# Shaping a nanobody against GMP synthase

This site on GMP synthase from Chromobacteriaceae mixes nonpolar side chains with acids and amides, many in helices. A binder must cover the greasy surface without stranding polar groups away from water or hydrogen-bond partners. All structures and outcomes here are computed predictions, not measurements.

Target: MKPIAIIQHVSLDGPEYFLDYLNRQAIPSRVFQVYAGDTLPEDVSLYAGVASFGGPMSVNDEALHDWILPEIAFLQRAIAADVPVIGHCLGGQLLARALGARVVKADIPEIGWIDLQTEPGTLARAWFGECSPLRVFQWHSDTFALPEGASLLVSSPYCRNQAFLYGGKHLGMQFHCEVKVEMIRQWLQVGYQEIDAHDLPSVMSAEGIAASLEMGMAQSHAQADVIYQRWLRGVYG

Starting nanobody: QLQLVESGGGLVQAGGSMRLSCAASRNVENFEVGWHRQAPGKQRELVAKIYRDSTSYADSVKGRFTISRDNTKNTVYLQMNSLKVEDTAVYYCAAKAILSGYEYWGQGTQVTVSS

Backbone model:
């Protein structure tokens, strides 16, 4: 069984529940910590799928991060070879960029538990299930345009493009379905001042995030199971 | 909302020293705070940045400029020594959130180094 390539961009934002899901399914994976000097292979055919995760970087800061252009190229090779890609937050933005879409600063940031609306139709239901609204964890300030040829699957009141599907197999998401309780607690510890910097309807207080943590996490992981099962169907058939 | 106000700029002779201050309206202890500069007709460039105990500098200022912070005053400083005419620019303070990457920018302060 070919492994899943996992791309991590920062120590504070790892694969988390995605890796737990793969391990429960006995699916092999390899983590590339590109921020720590790991290099992505030229031959994408060594992997059954590619999963890219979050980070605070802009996809447009190629001059600051030597892994951005190589990762975009790797994702382009995966798309061309019909190797399924799943992107979370920054990883979703990198996938959008690999498909030729612009990534820009969002009108306002989204931080905390945010309700998404699924687009009407059978495609959004196939990938996200019957639940609408869909409650997810957000921590982002950039957004992606919808790539040409992609289908929009979910939106939020603050950011229209929350998830897209390209080629039936490549899913880009702006939100975090992979986070775990301990990671969110760590993010609250280091991000409290960022929350305090905003007085916006799209930014939940640290206390509000913490108060909803157990219920929000259970809902998020149930949703992640739906998303990951559907994506892996395209990976292994 | 977080606001950043730069001060301390002005006219200085080459070889002189100057200290810039960036006063934040909120606690920025867990932000990456940087000084950037833009000379006439040039692109804005990063000069120095600080996050917690970690600092970094552009090669052109290394050894001459020092970035520091006073969290009790919500202020980040840029100490500029051995100033050159080439250091003439508008200096901007920016704070970057370490989780979202959102950036807050000040209005800038002019530094002019005369020969």
């Amino acid at each position: 069984m070919k492994p899943i390539a996992i791309i991590q961009h920062v120590s504070l934002d790892g694969p988390e529940y995605f890796l737990d899901y793969l391990n429960r399914q006995a699916i092999p994976s390899r983590v590339f910590q590109v921020y720590a000097g790991d290099t992505l292979p030229e031959d994408v055919s060594l992997y059954a799928g590619v999963a890219s995760f979050g980070g605070p970087m802009s996809v447009n800061d190629e001059a600051l991060h030597d892994w951005i252009l190589p990762e975009i190229a790797f994702l382009q090779r995966a798309i061309a070879a019909d190797v399924p890609v799943i992107g979370h937050c920054l990883g979703g933005q990198l996938l959008a960029r690999a498909l030729g879409a612009r990534v820009v600063k969002a009108d306002i940031p989204e931080i905390g538990w945010i309700d998404l609306q699924t687009e009407p139709g059978t495609l959004a239901r196939a990938w996200f299930g019957e639940c609408s609204p869909l409650r997810v964890f957000q921590w982002h300030s950039d957004t992606f345009a919808l790539p040409e040829g992609a289908s929009l699957l979910v939106s939020s009141p603050y950011c229209r493009n929350q998830a897209f599907l390209y080629g039936g197999k490549h899913l880009g998401m702006q939100f975090h379905c992979e986070v775990k309780v301990e990671m969110i607690r760590q993010w609250l510890q280091v991000g409290y001042q960022e929350i305090d910097a905003h007085d916006l309807p799209s930014v939940m207080s640290a206390e509000g995030i913490a108060a909803s943590l157990e219920m929000g996490m259970a809902q998020s992981h149930a949703q992640a199971d739906v998303i990951y099962q559907r994506w892996l169907r395209g990976v292994y058939g | 909302q977080l606001q950043l106000v730069e001060s301390g700029g002005g006219l200085v002779q080459a070889g002189g020293s100057m200290r810039l201050s960036c006063a934040a309206s909120r606690n920025v202890e867990n932000f990456e705070v940087g000084w950037h500069r833009q000379a006439p007709g040039k692109q804005r460039e990063l000069v120095a940045k600080i996050y917690r105990d970690s600092t970094s500098y552009a090669d052109s200022v290394k050894g001459r400029f020092t970035i520091s912070r006073d969290n009790t005053k919500n202020t980040v400083y840029l100490q500029m020594n051995s100033l050159k005419v080439e250091d003439t620019a508008v200096y901007y303070c920016a704070a970057k959130a370490i989780l979202s990457g959102y950036e807050y920018w000040g209005q800038g302060t002019q530094v002019t180094v005369s020969s």

Numbering is sequential along each chain, and every replacement is in the nanobody. Initially, its CDR1 loop lies against target Gln193, while CDR3 reaches target Trp139, Ser141, Trp187, Val190 and Glu194.

## Trial 1: p.Leu99Tyr/p.Tyr102Asn

In CDR3, Leu99 touches target Trp139, Trp187 and Val190, while Tyr102 meets target Pro109, Ser141 and His198. The double replacement ranks lower than the start and is dropped. No reliable pose emerges, so contacts cannot explain the loss.

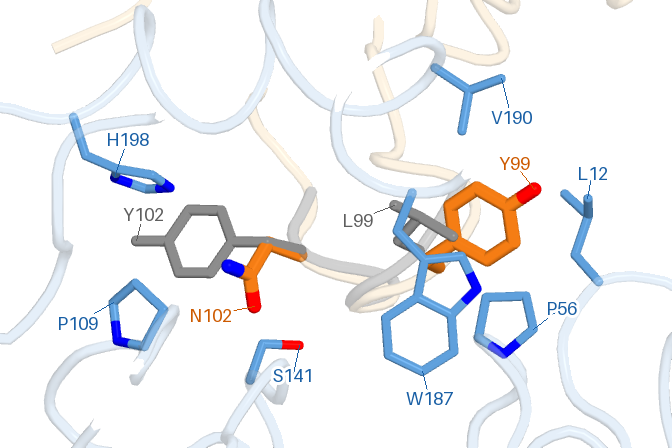
The p.Leu99Tyr/p.Tyr102Asn variant is overlaid on the earlier pose near target Trp187 and Ser141, with old side chains gray, new ones orange and target residues blue. Throughout, dashed lines are the polar contacts of just the one model drawn; the text follows the consensus of the predictions, so the two can differ.

## Trial 2: p.Asn30Leu

Asn30 in CDR1 rests against target Gln193. Leucine ranks higher and is carried forward. It contacts target Val190, Tyr192 and Gln193, and its backbone hydrogen-bonds to Gln193. Covering more nonpolar helix surface probably explains the gain.

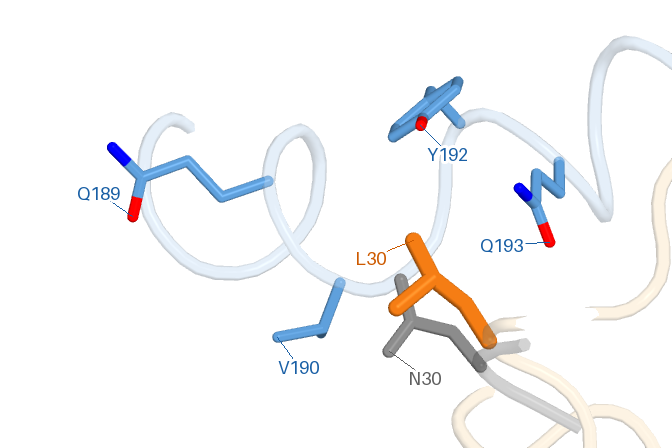
The p.Asn30Leu replacement appears beside target Val190, Tyr192 and Gln193.

## Trial 3: p.Asn27Gly

Asn27 in CDR1 now hydrogen-bonds to target Gln193. The predicted effect of glycine is positive, and it is kept. Gly27 itself makes little contact, but binder Glu29 gains a hydrogen bond to Gln193, and binder Arg26 a salt bridge to target Asp199. Removing the side chain may let its neighbors settle more favorably.

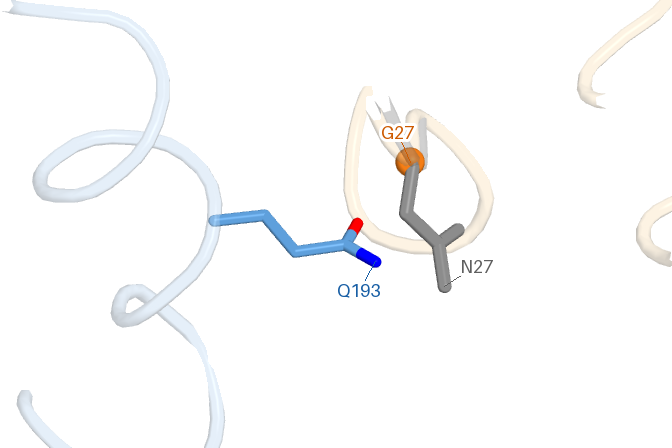
Target Gln193 is shown with p.Asn27Gly.

## Trial 4: p.Val28Thr

Val28 in CDR1 only grazes target Gln193. Threonine leaves the ranking essentially unchanged, so valine stays. Thr28 hydrogen-bonds to Gln193, but the pose shifts, breaking bonds from binder Leu2 and Arg26 to the backbone of target Ala197 and Asp196. Gains and losses may cancel.

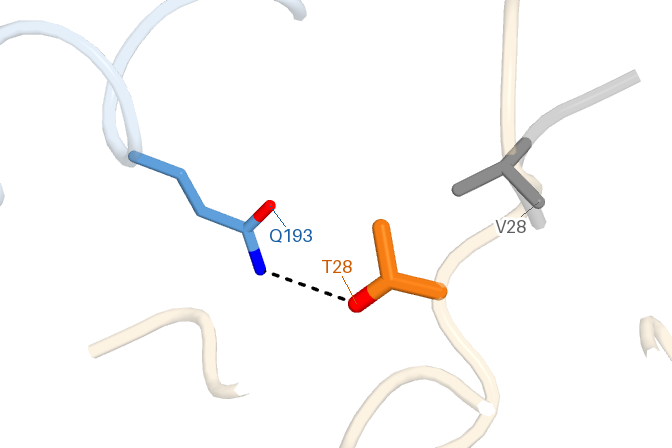
The p.Val28Thr replacement appears near target Gln193, with the old binder overlaid on the new pose.

## Trial 5: p.Ile98Pro/p.Tyr102Gln

In CDR3, Ile98 touches target Val190, and Tyr102 now meets target Lys105, Ser141 and His198. The pair ranks higher and joins the best design so far. Pro98 contacts target Val190 and Glu194, while Gln102 keeps only Ser141. Proline may steady the loop by restricting its backbone, although neither replacement can be credited separately.

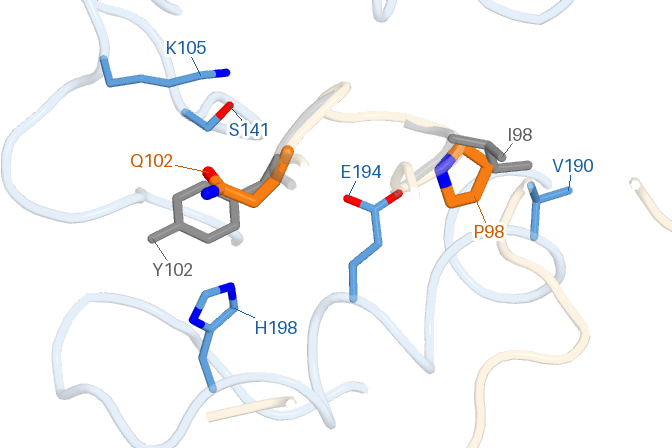
The p.Ile98Pro/p.Tyr102Gln pair is shown with target Ser141, Val190 and Glu194.

## Trial 6: p.Glu29Lys/p.Phe31Leu

In CDR1, Glu29 hydrogen-bonds to target Gln193, and Phe31 lies against target Gln193 and Glu194. The predicted effect is strongly negative. Neither new residue holds a stable contact, and the binder shifts, losing its bonds to target Asp196 and Ala197. The charge reversal, the missing ring or both could be responsible.

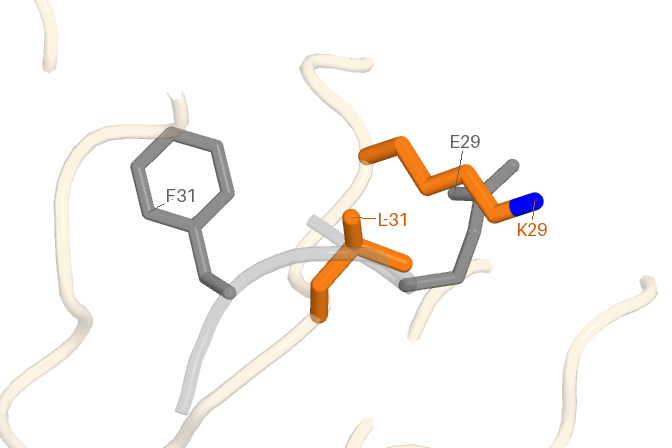
The p.Glu29Lys/p.Phe31Leu pair is shown with the old binder overlaid on the new pose and no target residue close enough to draw.

## Trial 7: p.Gly101Leu/p.Gln102Asp

In CDR3, Gly101 skims target Pro56, Lys105 and Ser141, while Gln102 touches Ser141. This variant ranks far lower. Leu101 reaches Pro56, and Asp102 forms a salt bridge to Lys105 and a hydrogen bond to Ser141, but binder Ser100 loses its backbone bond to Ser141. The new contacts may come at the expense of the loop's fit.

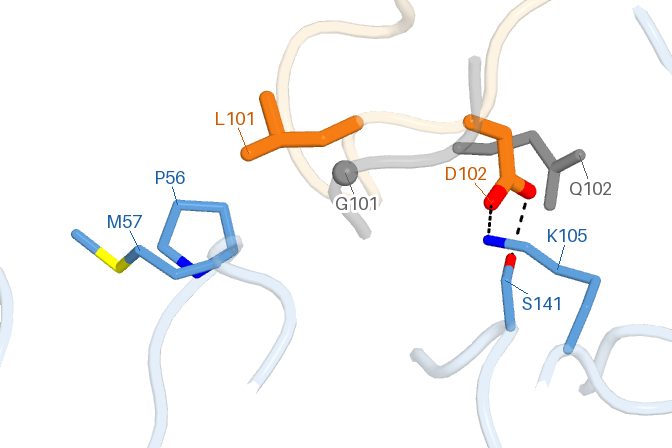
Target Pro56, Lys105 and Ser141 accompany p.Gly101Leu/p.Gln102Asp.

## Trial 8: p.Val28Thr

Val28 still just brushes target Gln193, but the binder now carries Pro98 and Gln102. Here threonine ranks lower. The pose again shifts and loses the bonds to target Asp196 and Ala197, this time without a Thr28 hydrogen bond to Gln193. That missing compensation may explain the difference from trial 4.

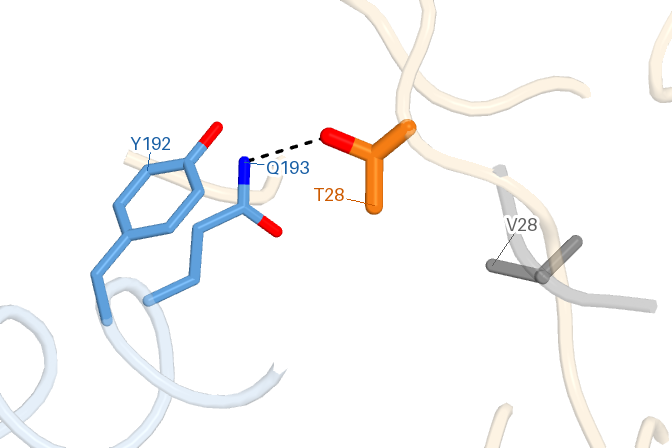
The p.Val28Thr replacement appears near target Tyr192 and Gln193, with the old binder overlaid on the new pose.

## Trial 9: p.Pro98His

Pro98 in CDR3 sits against target Val190 and Glu194. Histidine has a negative predicted effect. Its backbone hydrogen-bonds to Glu194, but the packing disappears, suggesting that a compact nonpolar ring suits this spot better than a larger polar one.

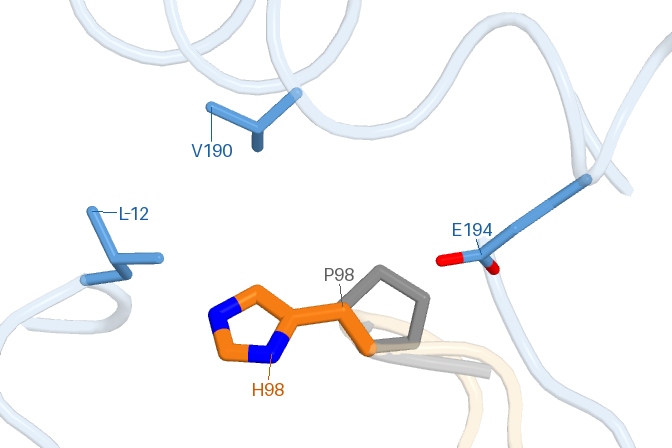
Target Leu12, Val190 and Glu194 are drawn with p.Pro98His.

## Trial 10: p.Gly27Ser

In the best design so far, the Gly27 backbone hydrogen-bonds to target Gln193. Serine ranks lower. It makes its own bond to Gln193, while binder Glu29 loses its side-chain bond and packing there. Like asparagine, serine may compete with a better-placed neighbor.

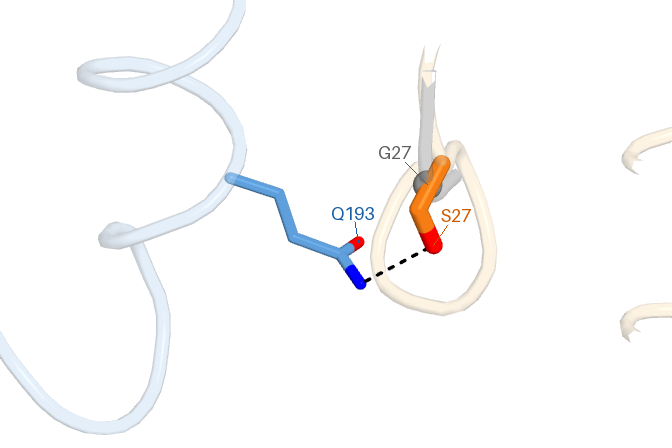
The p.Gly27Ser replacement is shown beside target Gln193.

## Trial 11: p.Tyr104Ser

Tyr104, at the end of CDR3, lies against target His198 and hydrogen-bonds to it. With serine, the design ranks lower. Ser104 makes no lasting contact, probably because it is too short, and a new bond from binder Gln102 to His198 apparently cannot compensate.

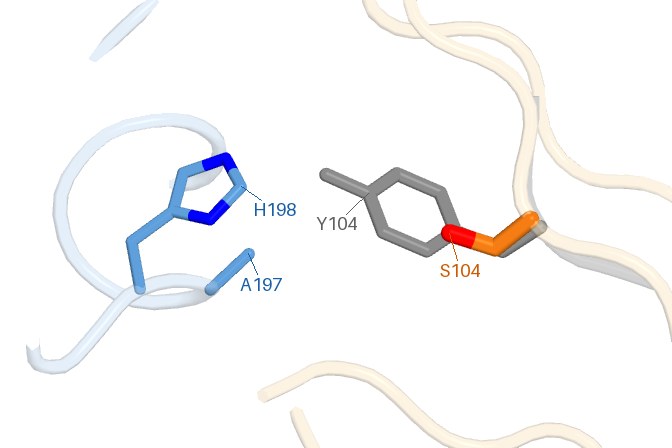
Target Ala197 and His198 appear with p.Tyr104Ser.

## Trial 12: p.Leu30His/p.Gly101Tyr

Leu30 covers target Val190, Tyr192 and Gln193, whereas Gly101 hardly engages the target. Together the replacements have a strongly negative predicted effect. His30 loses Val190, Tyr101 meets target Pro56 and Met57, and binder Ser100 loses its backbone bond to target Ser141. The resemblance to trial 7 suggests that bulk at 101 displaces CDR3, though neither trial isolates it.

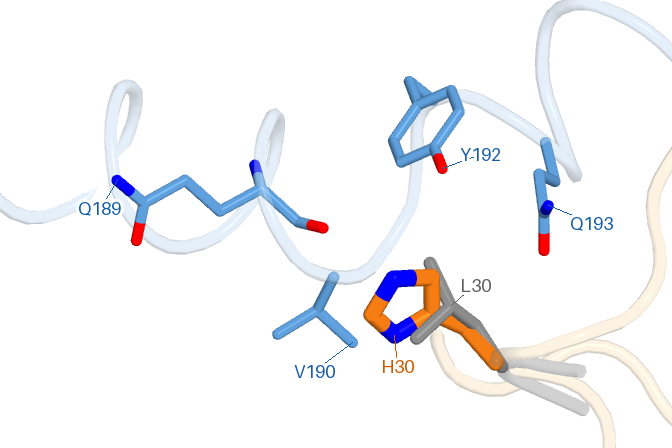
The p.Leu30His replacement is shown with target Val190, Tyr192 and Gln193.

## Trial 13: p.Leu99Tyr

Leu99 nestles among target Trp139, Trp187 and Val190, with its backbone bonded to target Glu194. Tyrosine alone ranks far lower. There is no dependable pose to inspect, but its larger, hydroxyl-tipped ring plausibly fits this nonpolar patch poorly, consistent with trial 1.

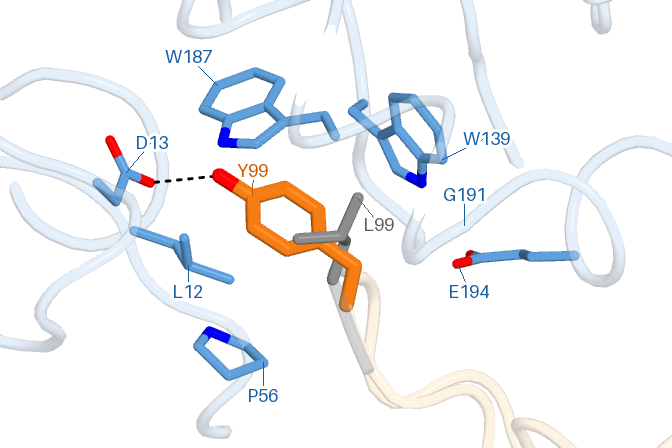
The p.Leu99Tyr replacement is drawn near target Trp139, Trp187 and Glu194.

## Trial 14: p.Arg26Asn

Arg26 in CDR1 bonds to the backbone of target Asp196 and forms a salt bridge with target Asp199. The predicted effect is roughly neutral, and arginine stays. Asparagine keeps only the backbone bond, suggesting that the salt bridge adds little.

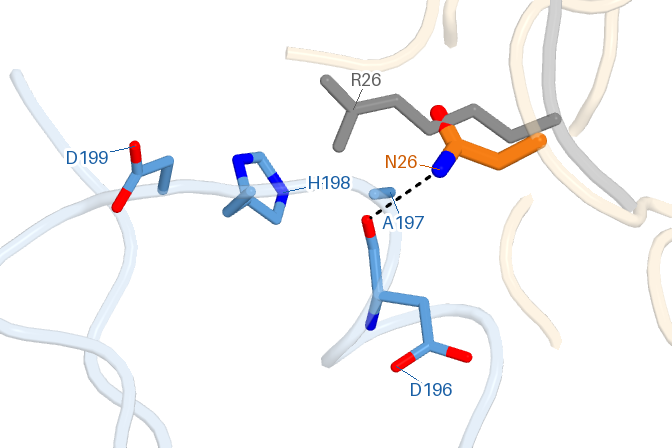
Target Asp196 and Asp199 are shown with p.Arg26Asn.

## Trial 15: p.Gly27His/p.Ala97Tyr

Gly27 bonds through its backbone to target Gln193, and Ala97 in CDR3 touches target Glu194. The pair ranks far lower and cannot be placed reliably. Crowding from either ring is plausible, but there are no contacts to confirm it.

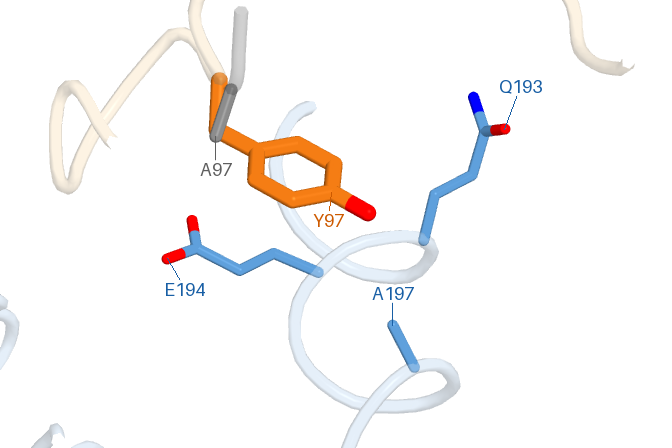
The p.Ala97Tyr replacement appears with target Gln193, Glu194 and Ala197.

## Trial 16: p.Gln102His

Gln102 in CDR3 contacts target Ser141. Histidine ranks about the same and is not adopted. It retains Ser141 and adds target Lys105, a contact that seems to offer little net benefit.

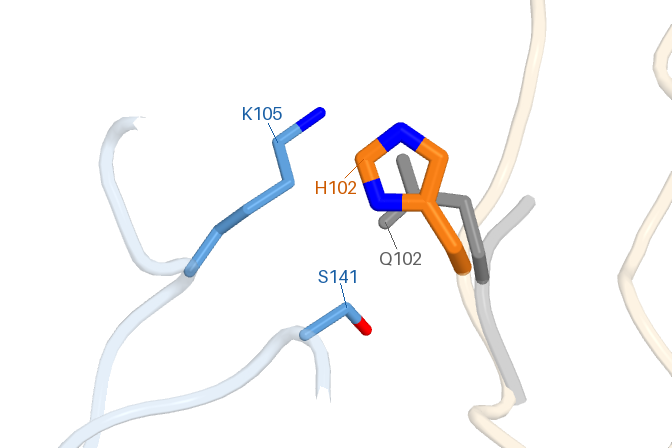
Target Lys105 and Ser141 are drawn beside p.Gln102His.

## The final design and what this target wants

The best design overall carries p.Asn27Gly/p.Asn30Leu/p.Ile98Pro/p.Tyr102Gln. It ranks far higher than the start, with moderate confidence in its predicted interface.

Final nanobody: QLQLVESGGGLVQAGGSMRLSCAASRGVELFEVGWHRQAPGKQRELVAKIYRDSTSYADSVKGRFTISRDNTKNTVYLQMNSLKVEDTAVYYCAAKAPLSGQEYWGQGTQVTVSS

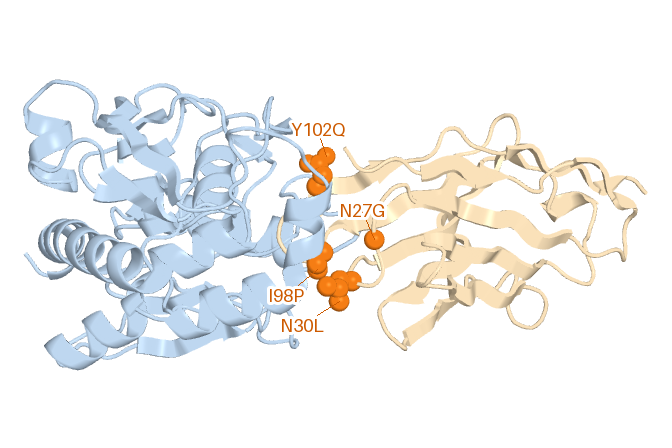
The whole complex shows the target in pale blue and the binder in pale orange, with side chains that differ from the start as orange spheres.

The predictions favor modestly sized nonpolar side chains around target Val190: binder Leu99 against the two tryptophans, Leu30 along the helix and Pro98 beside target Glu194. They also favor binder Tyr104 against target His198, and glycine at 27, which appears to leave target Gln193 available to binder Glu29. Keeping Glu29 and Phe31 is supported only as a pair.

Binder position 26 accepts arginine or asparagine, and 102 glutamine or histidine. The predictions disfavor tyrosine at 99, histidine at 98 and, in the final setting, threonine at 28. Bulk at 97 or 101 is suspect, though tested only alongside other replacements. Throughout, new contacts bring no predicted gain when they cost the backbone hydrogen bonds to target Asp196 and Ala197, or the one from binder Ser100 to target Ser141.